Side-chain swaps in an antibody Fv against a Sutterellaceae rubredoxin

The target is a rubredoxin from Sutterellaceae, a member of a family of small proteins that typically hold an iron ion with four cysteines.

Target sequence: MAQETIDRLLDRLNRERIGAETKMQCKVCWYVYDPKQGCEEFDIAPDTPFYDLPDFFTCPGCGNEKAGFIPLNSDEEPAQ

Starting Fv: VH: QITLKESGPTLVKPTQTLTLTCTFSGFSSDAQDPADSWIRQPPGKALEWLASIFAKGKTKYNPSLKSRLTVTKDTSKNQVVLTMTNMDPVDTATYYCARSEDFLIGYWGQGTLVTVSS VL: DIQMTQSPSSLSTSVGDRVTITCRASQDIYNRLAWYQQKPGKAPKLLIYDASSLQSGVASRFSGSGSGTDFTFTISSLQPEDVATYFCQQTYSGDITFGQGTKLEIK

Co-folded model of the target and the binder:
Amino acid sequence: MAQETIDRLLDRLNRERIGAETKMQCKVCWYVYDPKQGCEEFDIAPDTPFYDLPDFFTCPGCGNEKAGFIPLNSDEEPAQ
Amino acid sequence: QITLKESGPTLVKPTQTLTLTCTFSGFSSDAQDPADSWIRQPPGKALEWLASIFAKGKTKYNPSLKSRLTVTKDTSKNQVVLTMTNMDPVDTATYYCARSEDFLIGYWGQGTLVTVSS
Amino acid sequence: DIQMTQSPSSLSTSVGDRVTITCRASQDIYNRLAWYQQKPGKAPKLLIYDASSLQSGVASRFSGSGSGTDFTFTISSLQPEDVATYFCQQTYSGDITFGQGTKLEIK
Repeated sequence: MAQETIDRLLDRLNRERIGAETKMQCKVCWYVYDPKQGCEEFDIAPDTPFYDLPDFFTCPGCGNEKAGFIPLNSDEEPAQ
Repeated sequence: QITLKESGPTLVKPTQTLTLTCTFSGFSSDAQDPADSWIRQPPGKALEWLASIFAKGKTKYNPSLKSRLTVTKDTSKNQVVLTMTNMDPVDTATYYCARSEDFLIGYWGQGTLVTVSS
Repeated sequence: DIQMTQSPSSLSTSVGDRVTITCRASQDIYNRLAWYQQKPGKAPKLLIYDASSLQSGVASRFSGSGSGTDFTFTISSLQPEDVATYFCQQTYSGDITFGQGTKLEIK
């Protein structure tokens, strides 16, 4: 079994922080999916979490796959 | 290791069309679906994004310049081509091509100075 | 369009001093901000991405912080080779925009 790396641990933490209102950004063209807005091109209604999007969802800006989106979180590393 | 090189005319007369070619050589990291951009910098001034072209063929243009710009890609030649119509002396700038991988514009060409003058 | 406003426009300081440059976005861009160094006659070099993450091979004296609209770039102890112009770039929108730059000089 492959050992977990620090990079995979960080990726898992990011995935665990995807909430219902979390915006998601395409890592190729920087298109932002906003759950509050949905996505008319794919008939995605407002108030639809990213994790509820179909696996065939592609970026409206560049056509990249759903797996190429990463969360936009408002929190930074805490100050001490 | 990828390198980018801009080529094309260095002197253009007002109203002419500029055509610049970016030639890629070598290989970048294993990043997927790179994006290529044209960015210019007038002497002593800020960088200005012109256009991007993505791996799947979609393009995006700076809205203030969109009517003058066309970007195309020739994957068989490892080239990205910018066409900019109706050049004016205010378009005098160093023109860069750049490659983005994983959110980051990590690779830039050396730039080519294009002077627009009678 | 997301406007990026840098301050100051220029800065002259001594070797060993702490340098601070700020960048302000016209809207919330989360942590999606990059910092570049550009020396005369050369293309920009990426130093920092996602506001605070150091690009591979970049010296640890360079750092960044901030989120939302207000961002700070710091050189902890200025070195002679750090003379350059520094730019911020928002990486939130594919309509790419840059700050106007901060020219950093020694003395």

The site on the target combines strand residues (Q25, C26, W30, V32, I70, P71) with loop residues, including K23, K27 to C29, C59 to N64, L72 and N73. Binder residues always carry the label VH or VL, and unlabelled residues belong to the target. Numbering runs sequentially along each chain and follows no antibody scheme. Every structure and effect described here is predicted, and none is measured.

Each round makes one swap in the parent sequence, meaning the best design so far.

1. Problem: VH F54, in CDR-H2, rests against target V28, C29 and C62. Is it true that VH F54Y leaves predicted binding unaffected? Solution: No, predicted binding rises, and the swap joins the parent sequence. Tyrosine keeps the same packing, while VH Q32 gains a hydrogen bond to K27. The ring seems to suit this valine and cysteine patch, but the added hydroxyl has no evident partner, so the cause of the gain is uncertain.

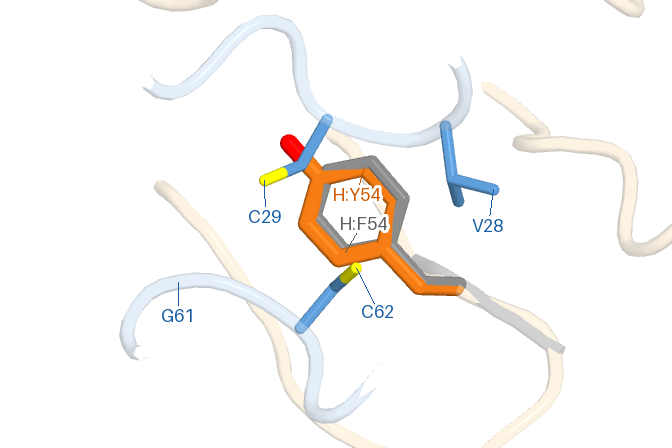
VH F54Y beside target V28, C29, G61 and C62, with the earlier binder laid onto the new pose, the old side chain gray, the new one orange and target residues blue. Throughout, dashed lines are the polar contacts of just the one model drawn; the text goes by what most predictions agree on, which may be fewer bonds.

2. Problem: VL R32, in CDR-L1, hydrogen-bonds to Q25 and lies against L72. Would you expect VL R32N to loosen the modelled hold on the target? Solution: Yes, the modelled hold loosens greatly, and the parent sequence stands. The variant cannot be placed reliably on the target. Asparagine can form hydrogen bonds, but is probably too short to reach Q25 while covering L72.

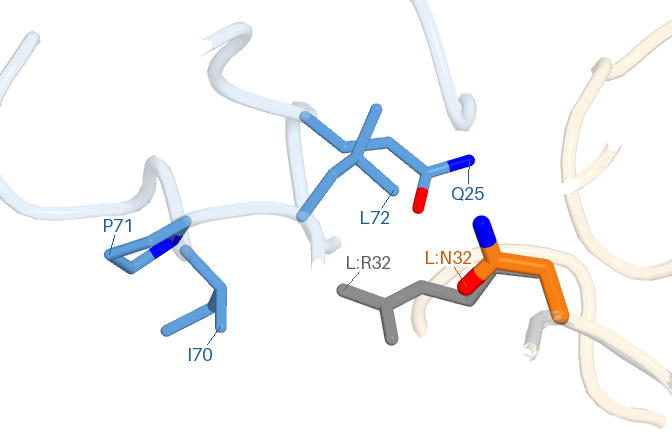
VL R32N laid onto the parent's pose, with target Q25, I70, P71 and L72.

3. Problem: VL S93, in CDR-L3, only grazes Q25 and W30. Say whether VL S93R hurts or helps predicted binding. Solution: It hurts badly in the prediction, so serine stays. No trustworthy complex emerges to show why. A long, charged side chain may disturb the loop beside VL T91 and VL Y92, whose backbones bond to Q25.

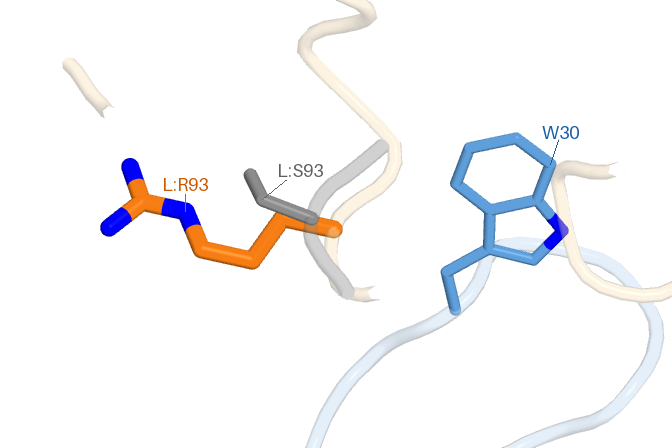
VL S93R superimposed on the parent's pose, near target W30.

4. Problem: VL S56, in CDR-L2, has no lasting contact with the target. Does VL S56D do anything to predicted binding? Solution: Not really. It is computed to be about neutral and is not kept. Aspartate also finds no steady partner, which probably explains the tolerance. The bond from VH Q32 to K27 disappears, suggesting that it contributes little.

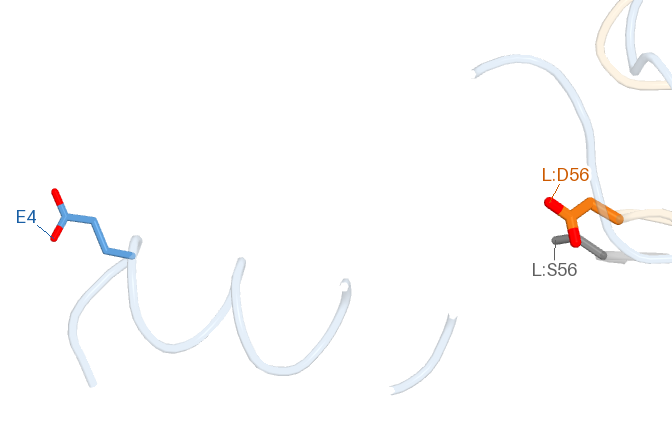
VL S56D, shown with target E4.

5. Problem: VL S93Y puts an aromatic ring in place of the serine that skims Q25 and W30. What is the net effect on predicted binding? Solution: A large net loss is predicted, and the swap is dropped. The model settles on no dependable arrangement. Since uncharged tyrosine fares as poorly as arginine, bulk is a likelier cause than charge.

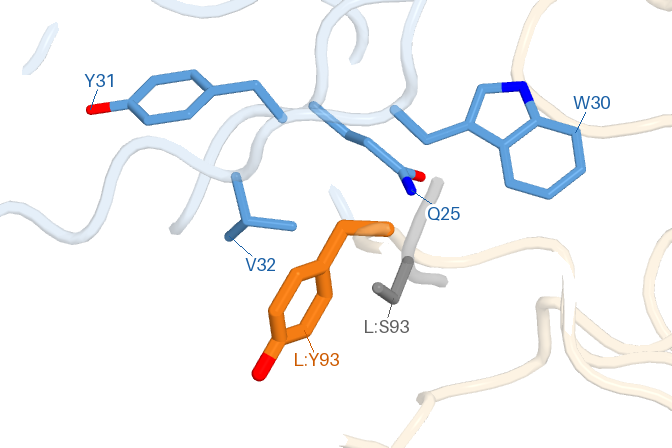
VL S93Y laid onto the parent's pose, with target Q25, W30, Y31 and V32.

6. Problem: VL S93I gives the same position, at the edge of Q25 and W30, a branched hydrophobic side chain. Is this variant expected to outperform the parent sequence at binding? Solution: No, it is expected to underperform by a wide margin, and serine remains. Its placement is too uncertain to read contacts from. Arginine, tyrosine and isoleucine differ in chemistry but all exceed serine in size, so the loop may need a small residue, or serine's own hydroxyl.

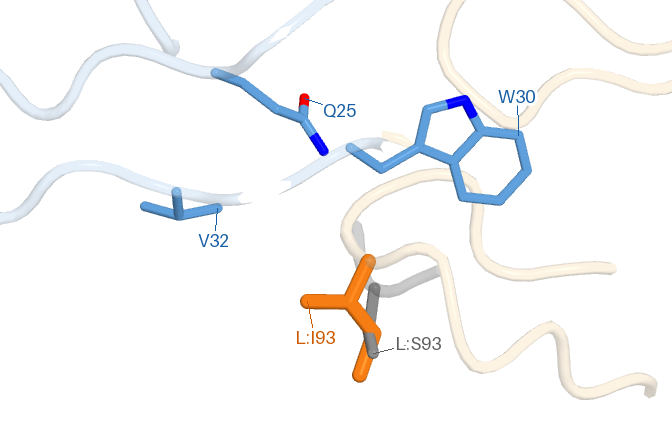
VL S93I overlaid on the parent's pose, with target Q25, W30 and V32.

7. Problem: VL Y49 is a framework residue that makes no consistent target contact. Is it true that VL Y49V leaves predicted binding unaffected? Solution: Yes, the prediction is essentially unaffected, and the parent sequence is retained. Valine does not engage the target either, so the ring appears dispensable for the interface. The bond from VH Q32 to K27 is again lost without evident cost.

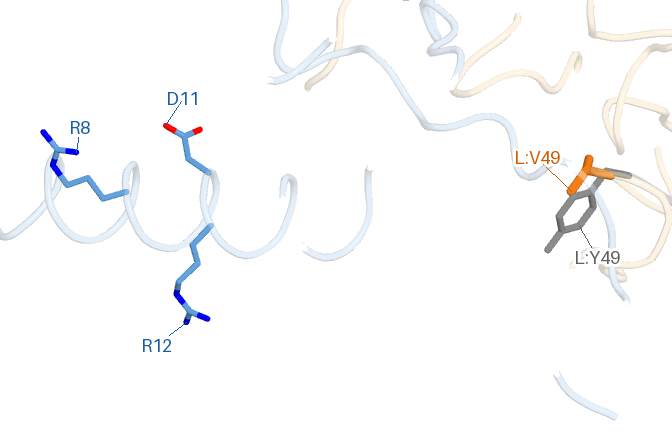
VL Y49V, shown with target R8, D11 and R12.

8. Problem: VH Y54 covers V28, C29 and C62. Would you expect VH Y54H to loosen the modelled hold? Solution: Yes, it loosens in the model, and tyrosine stays. Histidine touches only V28, and the binder shifts. New hydrogen bonds join VH K56 to N64 and VH E101 to T5, and VL R32 forms a salt bridge with E16. Meanwhile VH K56 leaves G63, VH K58 loses its bond to the P60 backbone, and VH Q32 releases K27. The smaller, more polar ring probably covers the cysteines poorly.

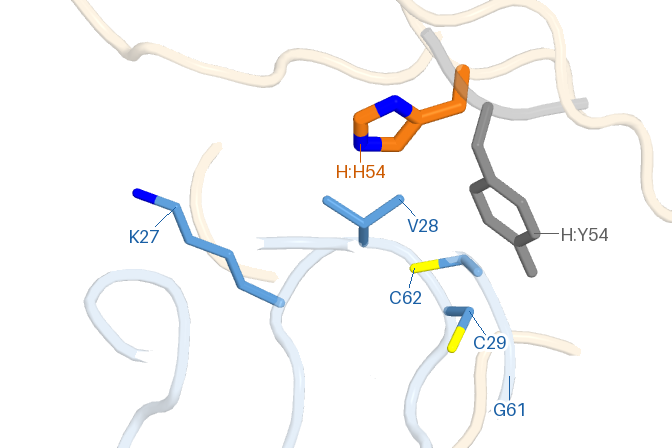
VH Y54H among target K27, V28, C29, G61 and C62.

9. Problem: VH Y54M replaces the ring over V28, C29 and C62 with a flexible nonpolar chain. Say whether this hurts or helps predicted binding. Solution: It hurts predicted binding and is not carried forward. Methionine keeps only V28. VH K58 moves its backbone partner from P60 to G61 and VH D33 meets V28, while VH K56 loses G63 and VL T91 loses its bond to Q25. As with histidine, leaving the cysteines may be the cost, and hydrophobicity alone seems insufficient.

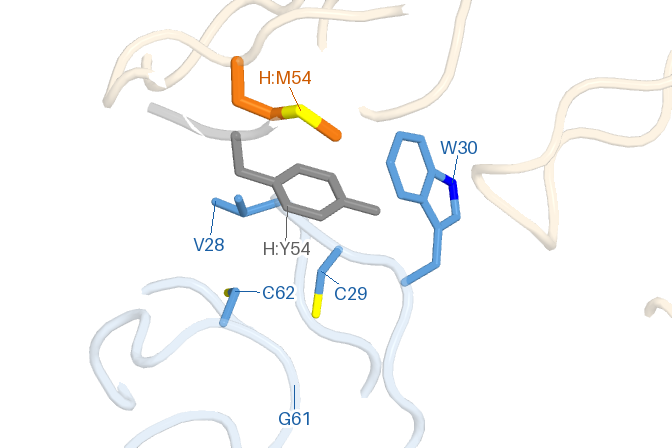
VH Y54M among target V28, C29, W30, G61 and C62.

10. Problem: VH Y54I substitutes a branched aliphatic side chain for the tyrosine on V28, C29 and C62. Does it do anything to computed binding? Solution: Not really. Computed binding is about level, so the parent sequence keeps tyrosine. Isoleucine sits against C29 alone. VH K56, VH K58 and VL T91 change as they do with methionine, and VL S67 gains contact with D75. Touching C29 may set isoleucine apart from histidine and methionine. However, phenylalanine also touches C29 and trails tyrosine, so contacts explain this series only in part.

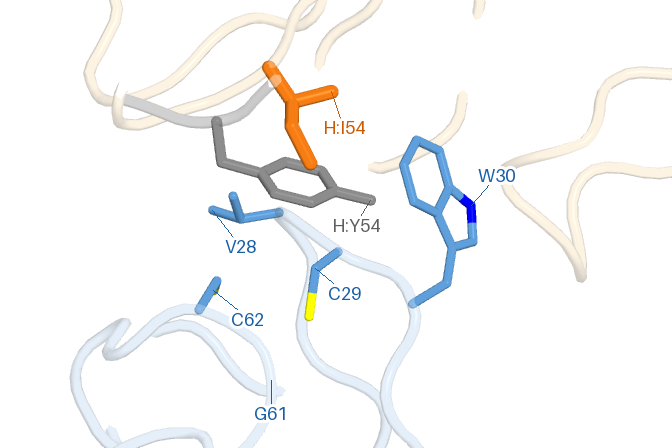
VH Y54I among target V28, C29, W30, G61 and C62.

11. Problem: VH P34, in CDR-H1, has no stable contact with the target. What is the net effect of VH P34Y on predicted binding? Solution: A net gain is predicted, and the swap enters the parent sequence. Tyrosine merely brushes V28, but neighbouring VH D33 now lies against K27 and forms a salt bridge with it, as VH Q32 gives up its bond there. The benefit is probably indirect: replacing a rigid proline may let the loop turn its aspartate toward the target's lysine.

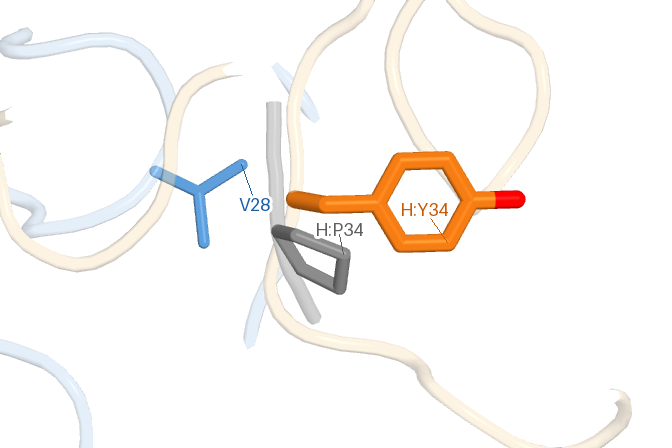
VH P34Y, shown with target V28.

12. Problem: VH K58, in CDR-H2, hydrogen-bonds to the P60 backbone and leans on C62. Is the VH K58Y variant expected to outperform the parent sequence at binding? Solution: No, it is expected to underperform, and lysine stays. Tyrosine spreads over G61, C62 and G63 without bonding to P60. Packing appears between VH F103 and R12, VH L104 and R8, and VL Y30 and N73, but the salt bridge from VH D102 to K27 goes. The extra packing apparently does not repay the lost polar interactions.

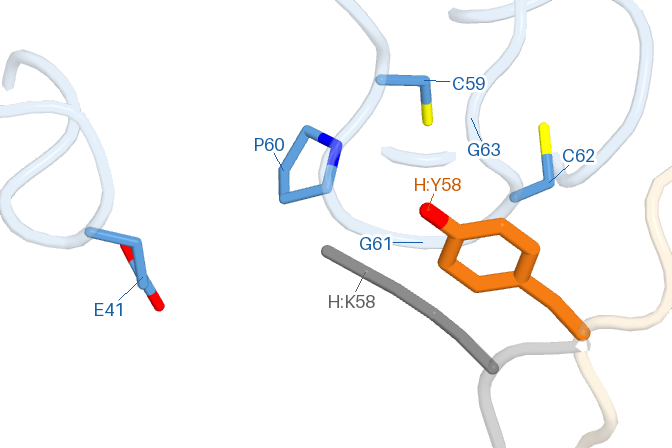
VH K58Y beside target E41 and the stretch from C59 to G63.

13. Problem: VH K56, also in CDR-H2, lies along G63 and N64. Is it true that VH K56S leaves predicted binding unaffected? Solution: No, predicted binding drops sharply, and the parent sequence is unchanged. No reliable binding geometry is found. Lysine's long chain may brace the binder against a target loop that serine cannot reach.

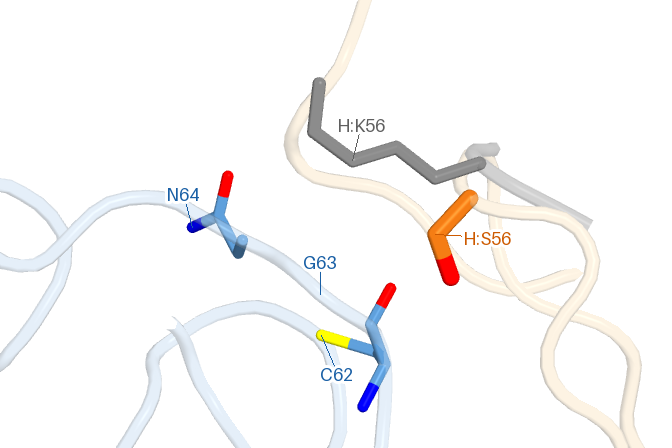
VH K56S laid onto the parent's pose, with target C62, G63 and N64.

14. Problem: VH L104, in CDR-H3, makes no persistent target contact. Would you expect VH L104K to loosen the modelled hold? Solution: No, the modelled hold tightens greatly, and the swap is carried forward. Lysine itself only skims W30. The backbone of VH D102 takes over from that of VH F103 in bonding to the K27 backbone, and also bonds to W30. VH D102 loses its salt bridge with K27, and VL Y30 gains contact with N73. A better-seated CDR-H3 is a plausible reason, though the lysine's own contact does not explain so large a gain.

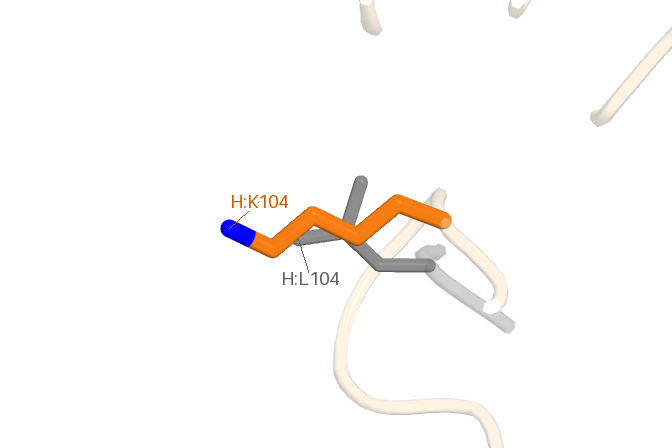
VH L104K, with no target residue near enough to be drawn.

15. Problem: VL R32 still bonds to Q25 and rests on L72. Say whether VL R32Y hurts or helps predicted binding. Solution: It hurts predicted binding severely, so arginine stays. Tyrosine keeps the L72 packing but not the Q25 bond. The backbone bonds from VH D102 to K27 and W30 also vanish, as does a bond from VL Y92 to K23. Taken with the asparagine result, this suggests that the position needs arginine's combination of reach and hydrogen-bond donors.

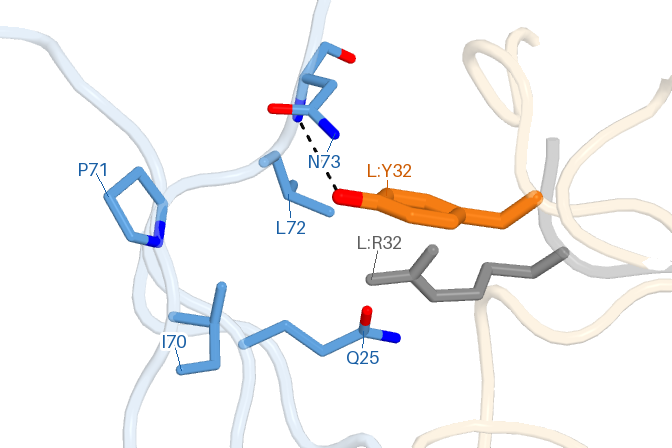
VL R32Y beside target Q25, I70, P71, L72 and N73.

The best design of the series carries VH F54Y, VH P34Y and VH L104K, and is predicted to bind far better than the start, with a confidently modelled interface.

Final Fv: VH: QITLKESGPTLVKPTQTLTLTCTFSGFSSDAQDYADSWIRQPPGKALEWLASIYAKGKTKYNPSLKSRLTVTKDTSKNQVVLTMTNMDPVDTATYYCARSEDFKIGYWGQGTLVTVSS VL: DIQMTQSPSSLSTSVGDRVTITCRASQDIYNRLAWYQQKPGKAPKLLIYDASSLQSGVASRFSGSGSGTDFTFTISSLQPEDVATYFCQQTYSGDITFGQGTKLEIK

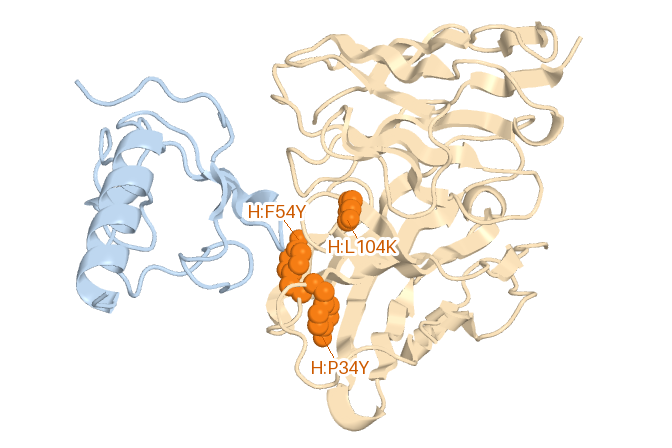
The whole final complex, with the target pale blue, the binder pale orange and the side chains changed by VH P34Y, VH F54Y and VH L104K as orange spheres.

On the target's strands, the predictions favor nonpolar cover combined with hydrogen bonds to Q25. VH F103 spans Q25, C26, K27, W30 and I70, while VL T91 and VL I96 meet W30, and VL Y30 and VL Y92 lie against L72. These roles rest on modelled contacts alone, since no round varies them. Q25 bonds to the backbones of VL T91 and VL Y92 and to VL R32, where arginine is strongly preferred to asparagine or tyrosine.

Around the cysteine loops, the predictions favor VH Y54 over V28, C29 and C62, with isoleucine about as good, and the long side chains of VH K56 and VH K58 along P60 to N64. Near K27 they favor VH Y34 and especially VH K104, which seem to work by positioning the acidic side chain of VH D33 and the backbone of VH D102.

The predictions are indifferent to the swaps tried at VL Y49 and VL S56. They weigh against enlarging VL S93, replacing VL R32, shortening VH K56 to serine, exchanging VH K58 for tyrosine, and putting histidine or methionine in place of VH Y54.